Interviewer: The starting design is a 65-residue minibinder: DPEIDAIFRLYDEYLGNDPLAGILIEVDRRKVYINYTKGNEEKAEELRRAIEARGFTVVKLYPIQ

Its target is small ribosomal subunit protein uS19 from Rickettsia bellii: MARSVWKGPFVDGYLIKKVQKLMESGKSEMIKTWSRRSTILPIFVGFTFSVHNGNKFIPVSVNEEMVGRKLGEFSPTRTFHGHGADKKVKRK

A model of the two together, with the target as the first chain:
Amino acid sequence: MARSVWKGPFVDGYLIKKVQKLMESGKSEMIKTWSRRSTILPIFVGFTFSVHNGNKFIPVSVNEEMVGRKLGEFSPTRTFHGHGADKKVKRK
Amino acid sequence: DPEIDAIFRLYDEYLGNDPLAGILIEVDRRKVYINYTKGNEEKAEELRRAIEARGFTVVKLYPIQ
């Protein structure tokens, strides 16, 4: 079965695997992801994620204060306004 | 896996009511990482001891905000 198992708020499992791989190799590689909804886990601290904001990848260097929040909170669009997501759809 | 299920049962017992908590198990390495909401330190520590009694190493207890 899976070599790692997580129970808790949502996180994509492939992110956990990538972090573990980098920990084992000792490489300082950015982790490219579209998973804005993934929870930042404690083991992510010290890694940099390249998180897609709908337009481009924004580098997010994870520190301890970010644990428990979502990766997407740190990769906003250029004029992120929160959502009210319907405001753009509703015109004006 | 009954052994992993036993770990999850312990987790639910101590931190199951903590909506920000989480547990990561590296199965092959028998290592565990535990998140808990700040203020649940006693329950997190009890969970750590119970998990370590089963031959797993709790690498880090991580208070969440």

How does the binder sit?

Designer: Its first strand and adjoining loop pair, backbone to backbone, with target Arg3, Val5 and Lys7. Its first helix also meets Val5 and Lys7, while its other strands cover target Pro42, Ile43 and Val67. These structures and all outcomes are computed, not measured, and could be wrong. Each mutant builds on the current lead and is kept only if predicted to improve on it.

Interviewer: Which direction does binding move with Ala21→Ser + Leu24→Gln?

Designer: Sharply downward, by prediction. On the first strand, Gln24 still meets target Trp6 and Ile43 and adds a hydrogen bond to Ser4. A polar amide may suit that greasy patch poorly, though the peripheral loop substitution at 21 could contribute.

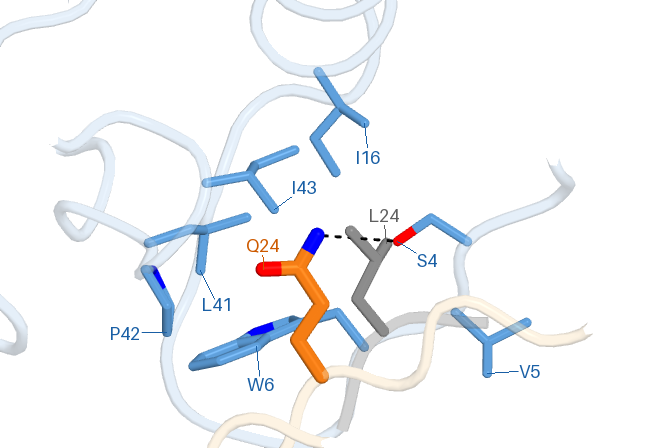
Leu24→Gln, with the old side chain gray, the new one orange, and target residues including Ser4, Trp6 and Ile43 blue. Only one of the repeated predictions is pictured each time, with dashes for its possible hydrogen bonds; the text follows the consensus of the predictions, so the two can differ.

Interviewer: If we introduce Ile25→Thr + Val27→Ile + Asn35→Glu, should we expect improvement?

Designer: No, expect a decline. Binder positions 25 and 27 keep their backbone bonds, while second-strand position 35 trades target Pro42 for Trp6 and Val67. A charge beside those nonpolar residues may be costly, but its effect isn't isolated.

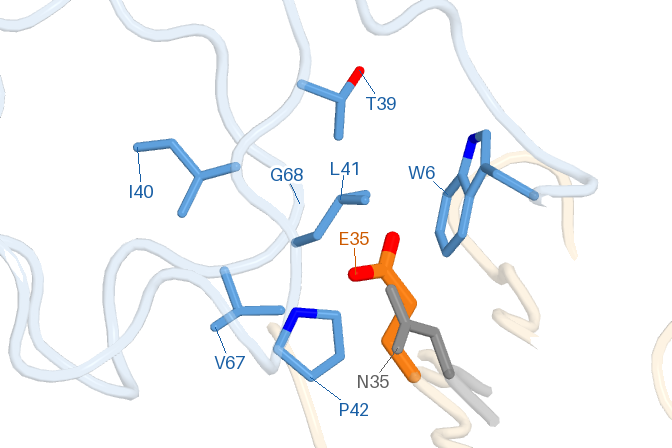
Asn35→Glu near target Trp6, Pro42 and Val67.

Interviewer: Would Leu20→Lys + Leu24→Tyr + Glu26→Asp be a stronger or weaker candidate?

Designer: Much stronger, the prediction says, and it becomes the current lead. Tyr24 keeps leucine's contacts with target Trp6 and Ile43 and adds hydrogen bonds to Ser4 and Gln20. The binder's shorter Asp26 gives up its own bond to Gln20, and loop residue 20 still only grazes target Pro9. Tyrosine's ring and hydroxyl plausibly suit this mixed surface, though the three substitutions share the credit.

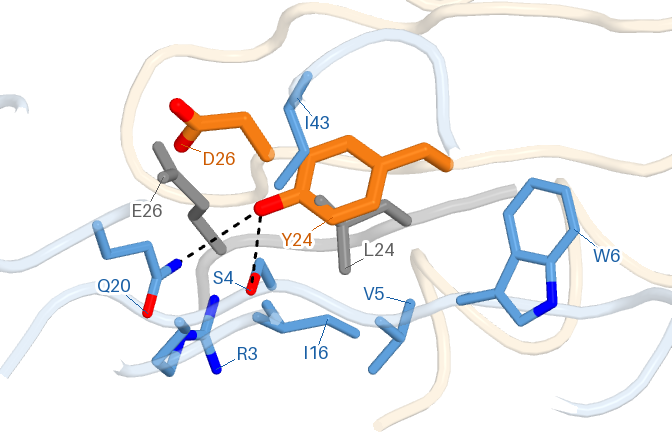
Leu24→Tyr + Glu26→Asp near target Ser4, Trp6, Gln20 and Ile43.

Interviewer: Relative to the current lead, would Lys31→Thr + Asn35→Leu raise or lower binding?

Designer: Raise it, as modelled, so this mutant takes the lead. Asn35 only skims target Trp6, Pro42 and Val67, whereas leucine settles against all three, suggesting a better hydrophobic fit. Binder position 31, on the same strand, has no lasting target contact either way, though it could matter indirectly.

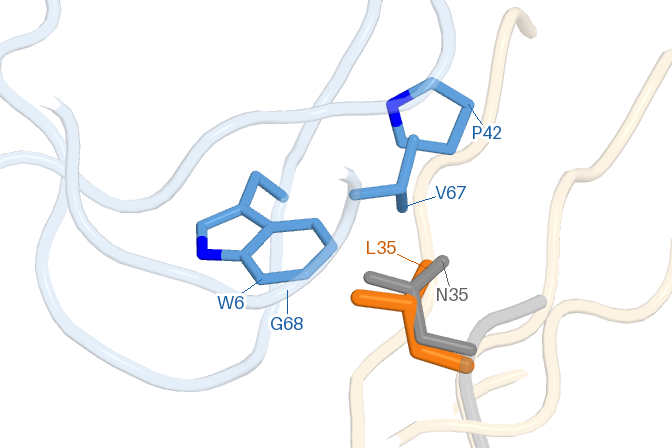
Asn35→Leu beside target Trp6, Pro42, Val67 and Gly68.

Interviewer: Which way does binding go with Lys20→Glu + Asp26→Tyr + Ile64→Gln?

Designer: Steeply downward, in the prediction. All three original residues touch the target only lightly, yet the mutant cannot be placed reliably. The contacts don't explain why.

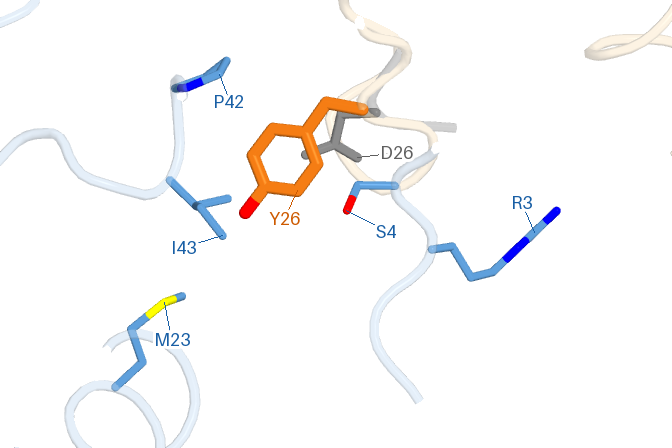
Asp26→Tyr near target Arg3, Ser4 and Met23, with the old binder laid onto the new pose.

Interviewer: Should we expect Ile23→Glu + Tyr24→Trp + Val27→Asp to improve the binder?

Designer: No, expect a large decline. Tryptophan reaches target Ile16 and Leu41 but loses tyrosine's hydrogen bonds to Ser4 and Gln20. Binder positions 23 and 27 keep their backbone bonds, though replacing branched hydrophobic residues with acids may unsettle the pairing segment.

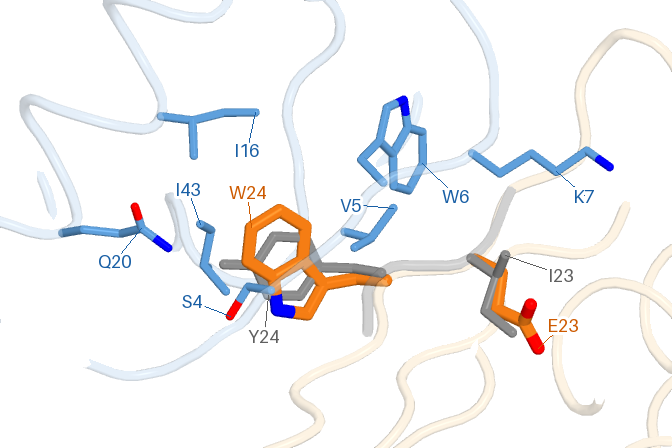
Tyr24→Trp + Ile23→Glu near target Ser4, Trp6, Lys7 and Gln20.

Interviewer: Is Val27→Ala + Tyr62→Ile a stronger or weaker candidate?

Designer: Weaker, it seems from the prediction. Ala27 preserves the backbone bond to target Arg3. On the third strand, Ile62 still meets target Pro42 and Val67 but loses tyrosine's packing and hydrogen bond with Glu64, which may be the main cost.

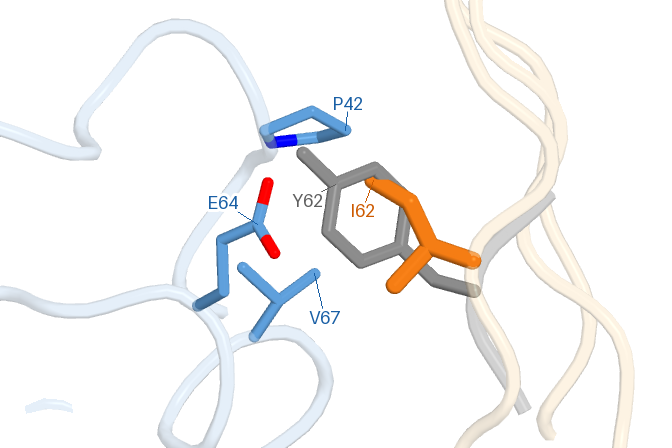
Tyr62→Ile beside target Pro42, Glu64 and Val67.

Interviewer: Would Tyr24→Gln + Glu42→Ser raise or lower binding?

Designer: It is predicted to lower it greatly. Gln24 stays against target Trp6 and Ile43, but without the ring or the hydrogen bonds to Ser4 and Gln20. Binder position 42, in the second helix, makes no persistent target contact, so losing tyrosine is the likelier cause.

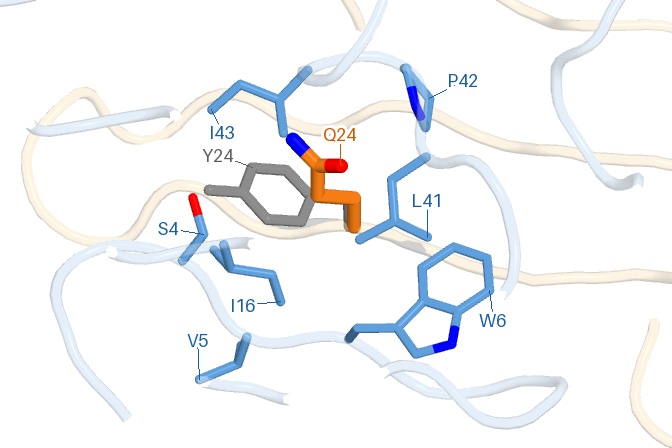
Tyr24→Gln near target Ser4, Trp6 and Ile43.

Interviewer: Where does binding move with Asp1→His + Lys20→Arg?

Designer: Nowhere much; predicted binding stays about flat, and the current lead stands. At the binder's tip, a salt bridge to target Arg3 becomes a hydrogen bond. Arg20 keeps lysine's charge and faint contact with target Pro9.

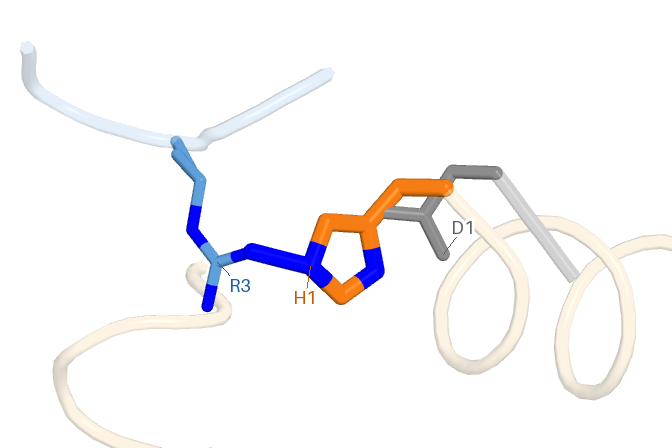
Asp1→His beside target Arg3.

Interviewer: If we introduce Gly22→Trp + Ile25→Trp, should the binder improve?

Designer: No, expect a steep decline, with no dependable bound arrangement. In the current lead, Gly22 lies close to target Trp6, Lys7 and Gly8, and Ile25 rests on target Val5. Two bulky rings may obstruct strand pairing.

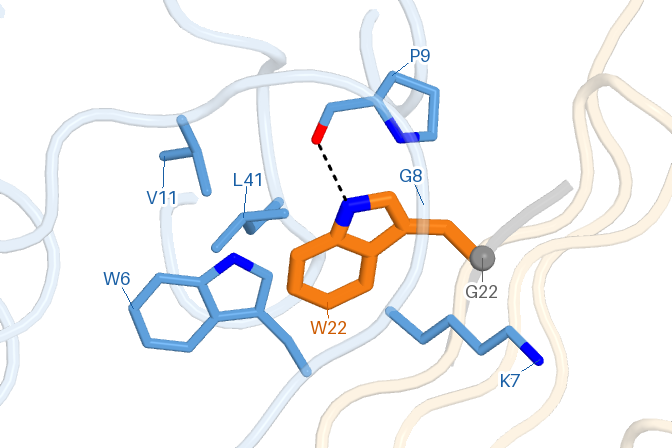
Gly22→Trp near target Trp6, Lys7, Gly8 and Pro9.

Interviewer: Would Lys20→Trp + Tyr33→Val + Tyr62→Ile make a stronger or weaker candidate?

Designer: Far weaker, as computed. Both tyrosines lie against target Pro42 in the current lead, and Tyr62 also bonds to target Glu64. Removing both rings may undermine that patch, but the mutant's placement is too uncertain to read new contacts.

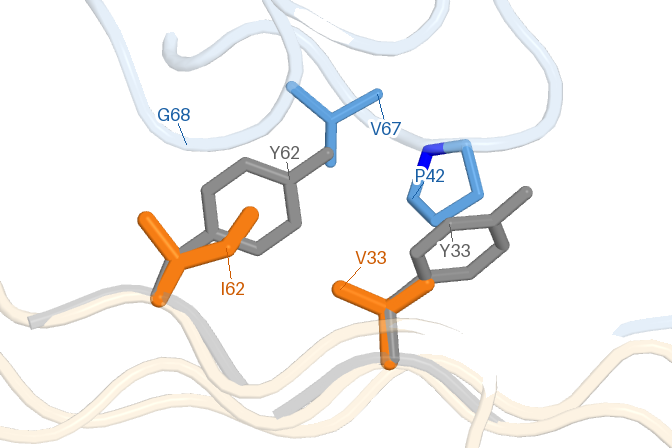
Tyr62→Ile + Tyr33→Val near target Pro42, Val67 and Gly68, with the old binder laid onto the new pose.

Interviewer: Against the current lead, would Gly22→Ile + Tyr62→Leu raise or lower binding?

Designer: Lower it substantially, by prediction. Ile22 gains target Pro9 and Leu41, but Leu62 holds none of tyrosine's contacts, and binder Leu35 leaves target Trp6. The added packing apparently cannot offset those losses.

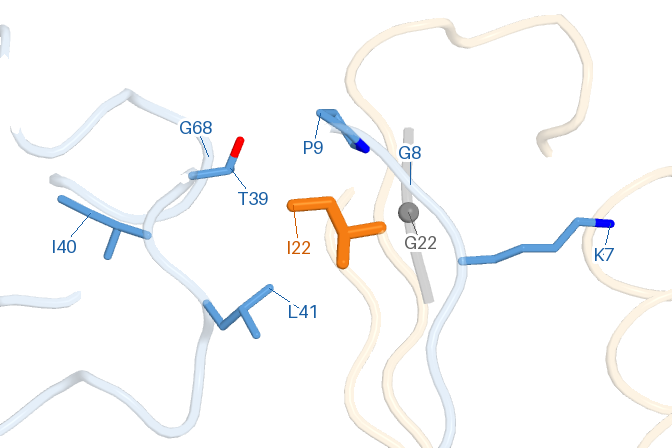
Gly22→Ile near target Gly8, Pro9 and Leu41.

Interviewer: Which direction does binding take with Phe8→Ala + Gly22→Leu?

Designer: Downward, as modelled. In the first helix, Ala8 gives up phenylalanine's packing on target Val5 and only brushes Lys7. Leu22 reaches target Gly8, Pro9, Thr39 and Leu41, yet binder Leu35 again loses Trp6. Bulk at 22 may shift the binder's seating, though the missing ring could matter as much.

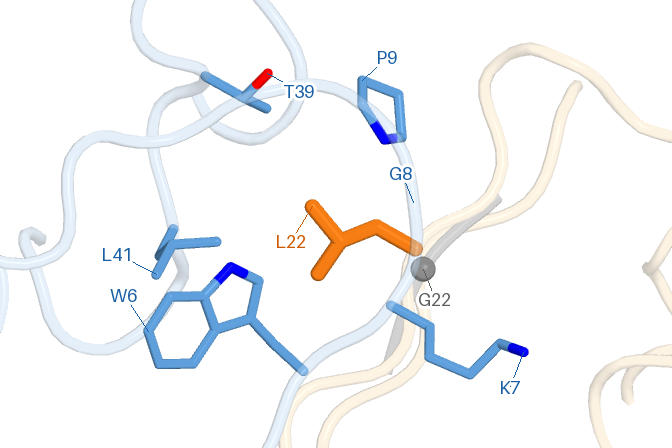
Gly22→Leu near target Gly8, Pro9, Thr39 and Leu41.

Interviewer: Should we expect a gain from Ile23→Gln + Ile64→Trp?

Designer: No, expect a large loss. Gln23 keeps the backbone bond to target Lys7, and third-strand Trp64 leans on target Gly68, while binder Ile25 loses its packing against Val5. These modest changes don't readily explain so large a drop.

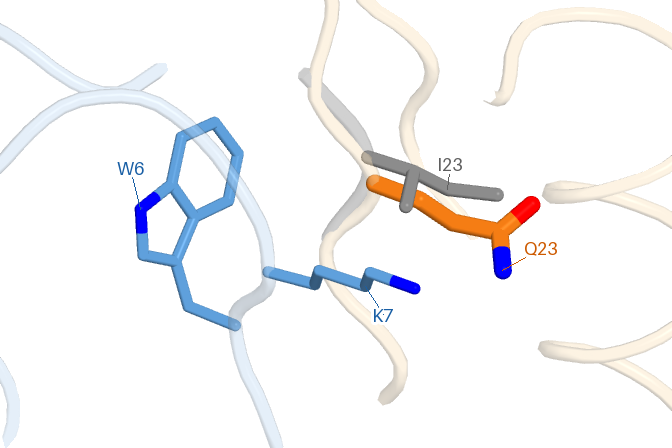
Ile23→Gln beside target Trp6 and Lys7.

Interviewer: Is Tyr33→Gln + Lys60→Glu a stronger or weaker prospect?

Designer: Much weaker, the prediction suggests. Reversing the charge at third-strand position 60 removes a salt bridge to target Glu64 and may introduce repulsion. Binder position 33 also shifts from target Pro42 to Ile43, which binder Tyr24 no longer contacts. Either substitution could be responsible.

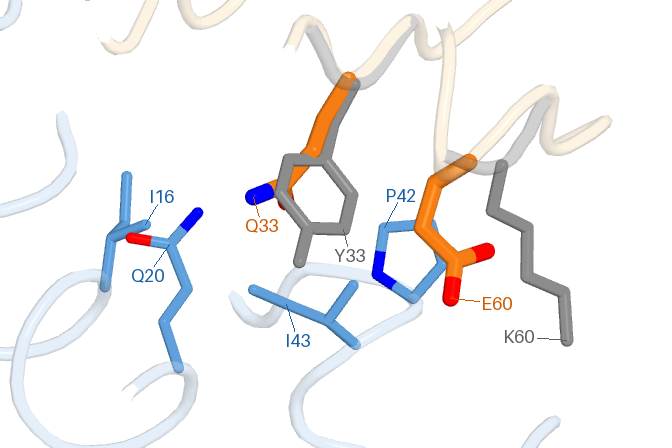
Tyr33→Gln + Lys60→Glu near target Pro42 and Ile43, with the old binder laid onto the new pose.

Interviewer: Would Phe8→Tyr + Ile25→His be expected to raise or lower binding?

Designer: Expect it to lower binding. Tyr8 gains a hydrogen bond to the backbone of target Val5, but binder positions 4, 8 and 25 all stop packing there. Backbone pairing with target Val5 and Arg3 gives way to bonds with Ser4, suggesting that polar groups disturb this hydrophobic cluster.

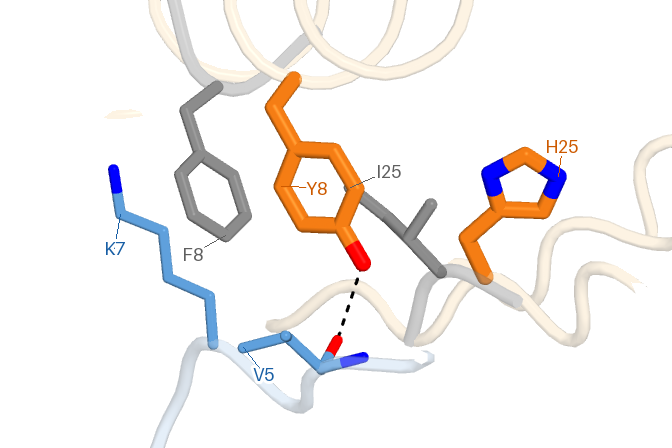
Ile25→His + Phe8→Tyr beside target Val5 and Lys7.

Interviewer: Which way does binding move with Tyr11→Asp + Pro19→Ile + Tyr62→Thr?

Designer: Far downward, by prediction. Helix position 11 swaps packing on target Lys7 for a salt bridge, and loop position 19 stays peripheral. Small Thr62 loses target Pro42 and Val67 and scarcely reaches Glu64, whose salt bridge with binder Lys60 also disappears. Uncovering that patch plausibly outweighs the new charge pair.

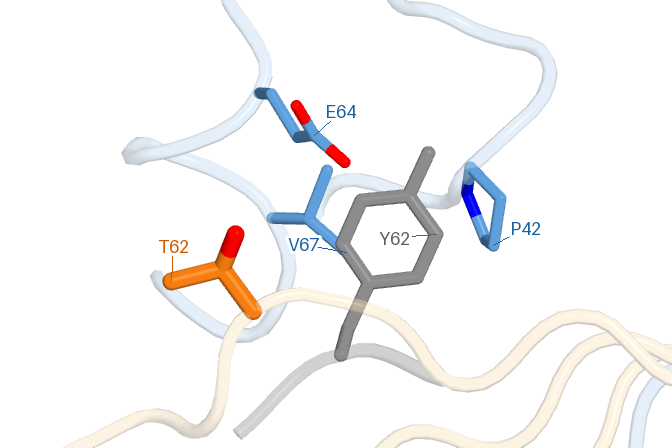
Tyr62→Thr beside target Pro42, Glu64 and Val67.

Interviewer: Which design comes out best overall?

Designer: The one carrying Leu20→Lys + Leu24→Tyr + Glu26→Asp + Lys31→Thr + Asn35→Leu. It has a confidently modelled interface and is predicted to be far better than the start: DPEIDAIFRLYDEYLGNDPKAGIYIDVDRRTVYILYTKGNEEKAEELRRAIEARGFTVVKLYPIQ

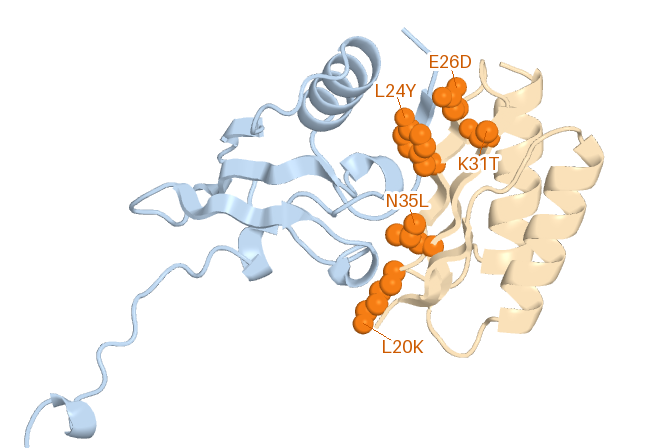
The final complex, with the target pale blue, the binder pale orange, and side chains that differ from the start as orange spheres.

Interviewer: What does this target want from a binder?

Designer: The predictions favor backbone pairing from binder positions 23, 25 and 27 to target Lys7, Val5 and Arg3, supported by hydrophobic side chains. Binder Ile4, Phe8 and Ile25 gather around Val5, while Leu35 covers target Trp6, Pro42 and Val67.

They favor tyrosine where packing and hydrogen bonding are both available: at 24, between target Trp6, Ile43, Ser4 and Gln20, and at 62, across target Pro42, Val67 and Glu64. Binder Tyr33 and Tyr11 add packing, and Asp12 and Lys60 complement the charges of target Lys7 and Glu64.

They disfavor glutamine at binder position 24, bulk in place of Gly22, polar residues at 23 and 25, smaller replacements for Tyr33 or Tyr62, and an acid at 35 or 60. Every mutant combines substitutions, so these preferences are inferences, best supported where they recur, as at 22, 24 and 62.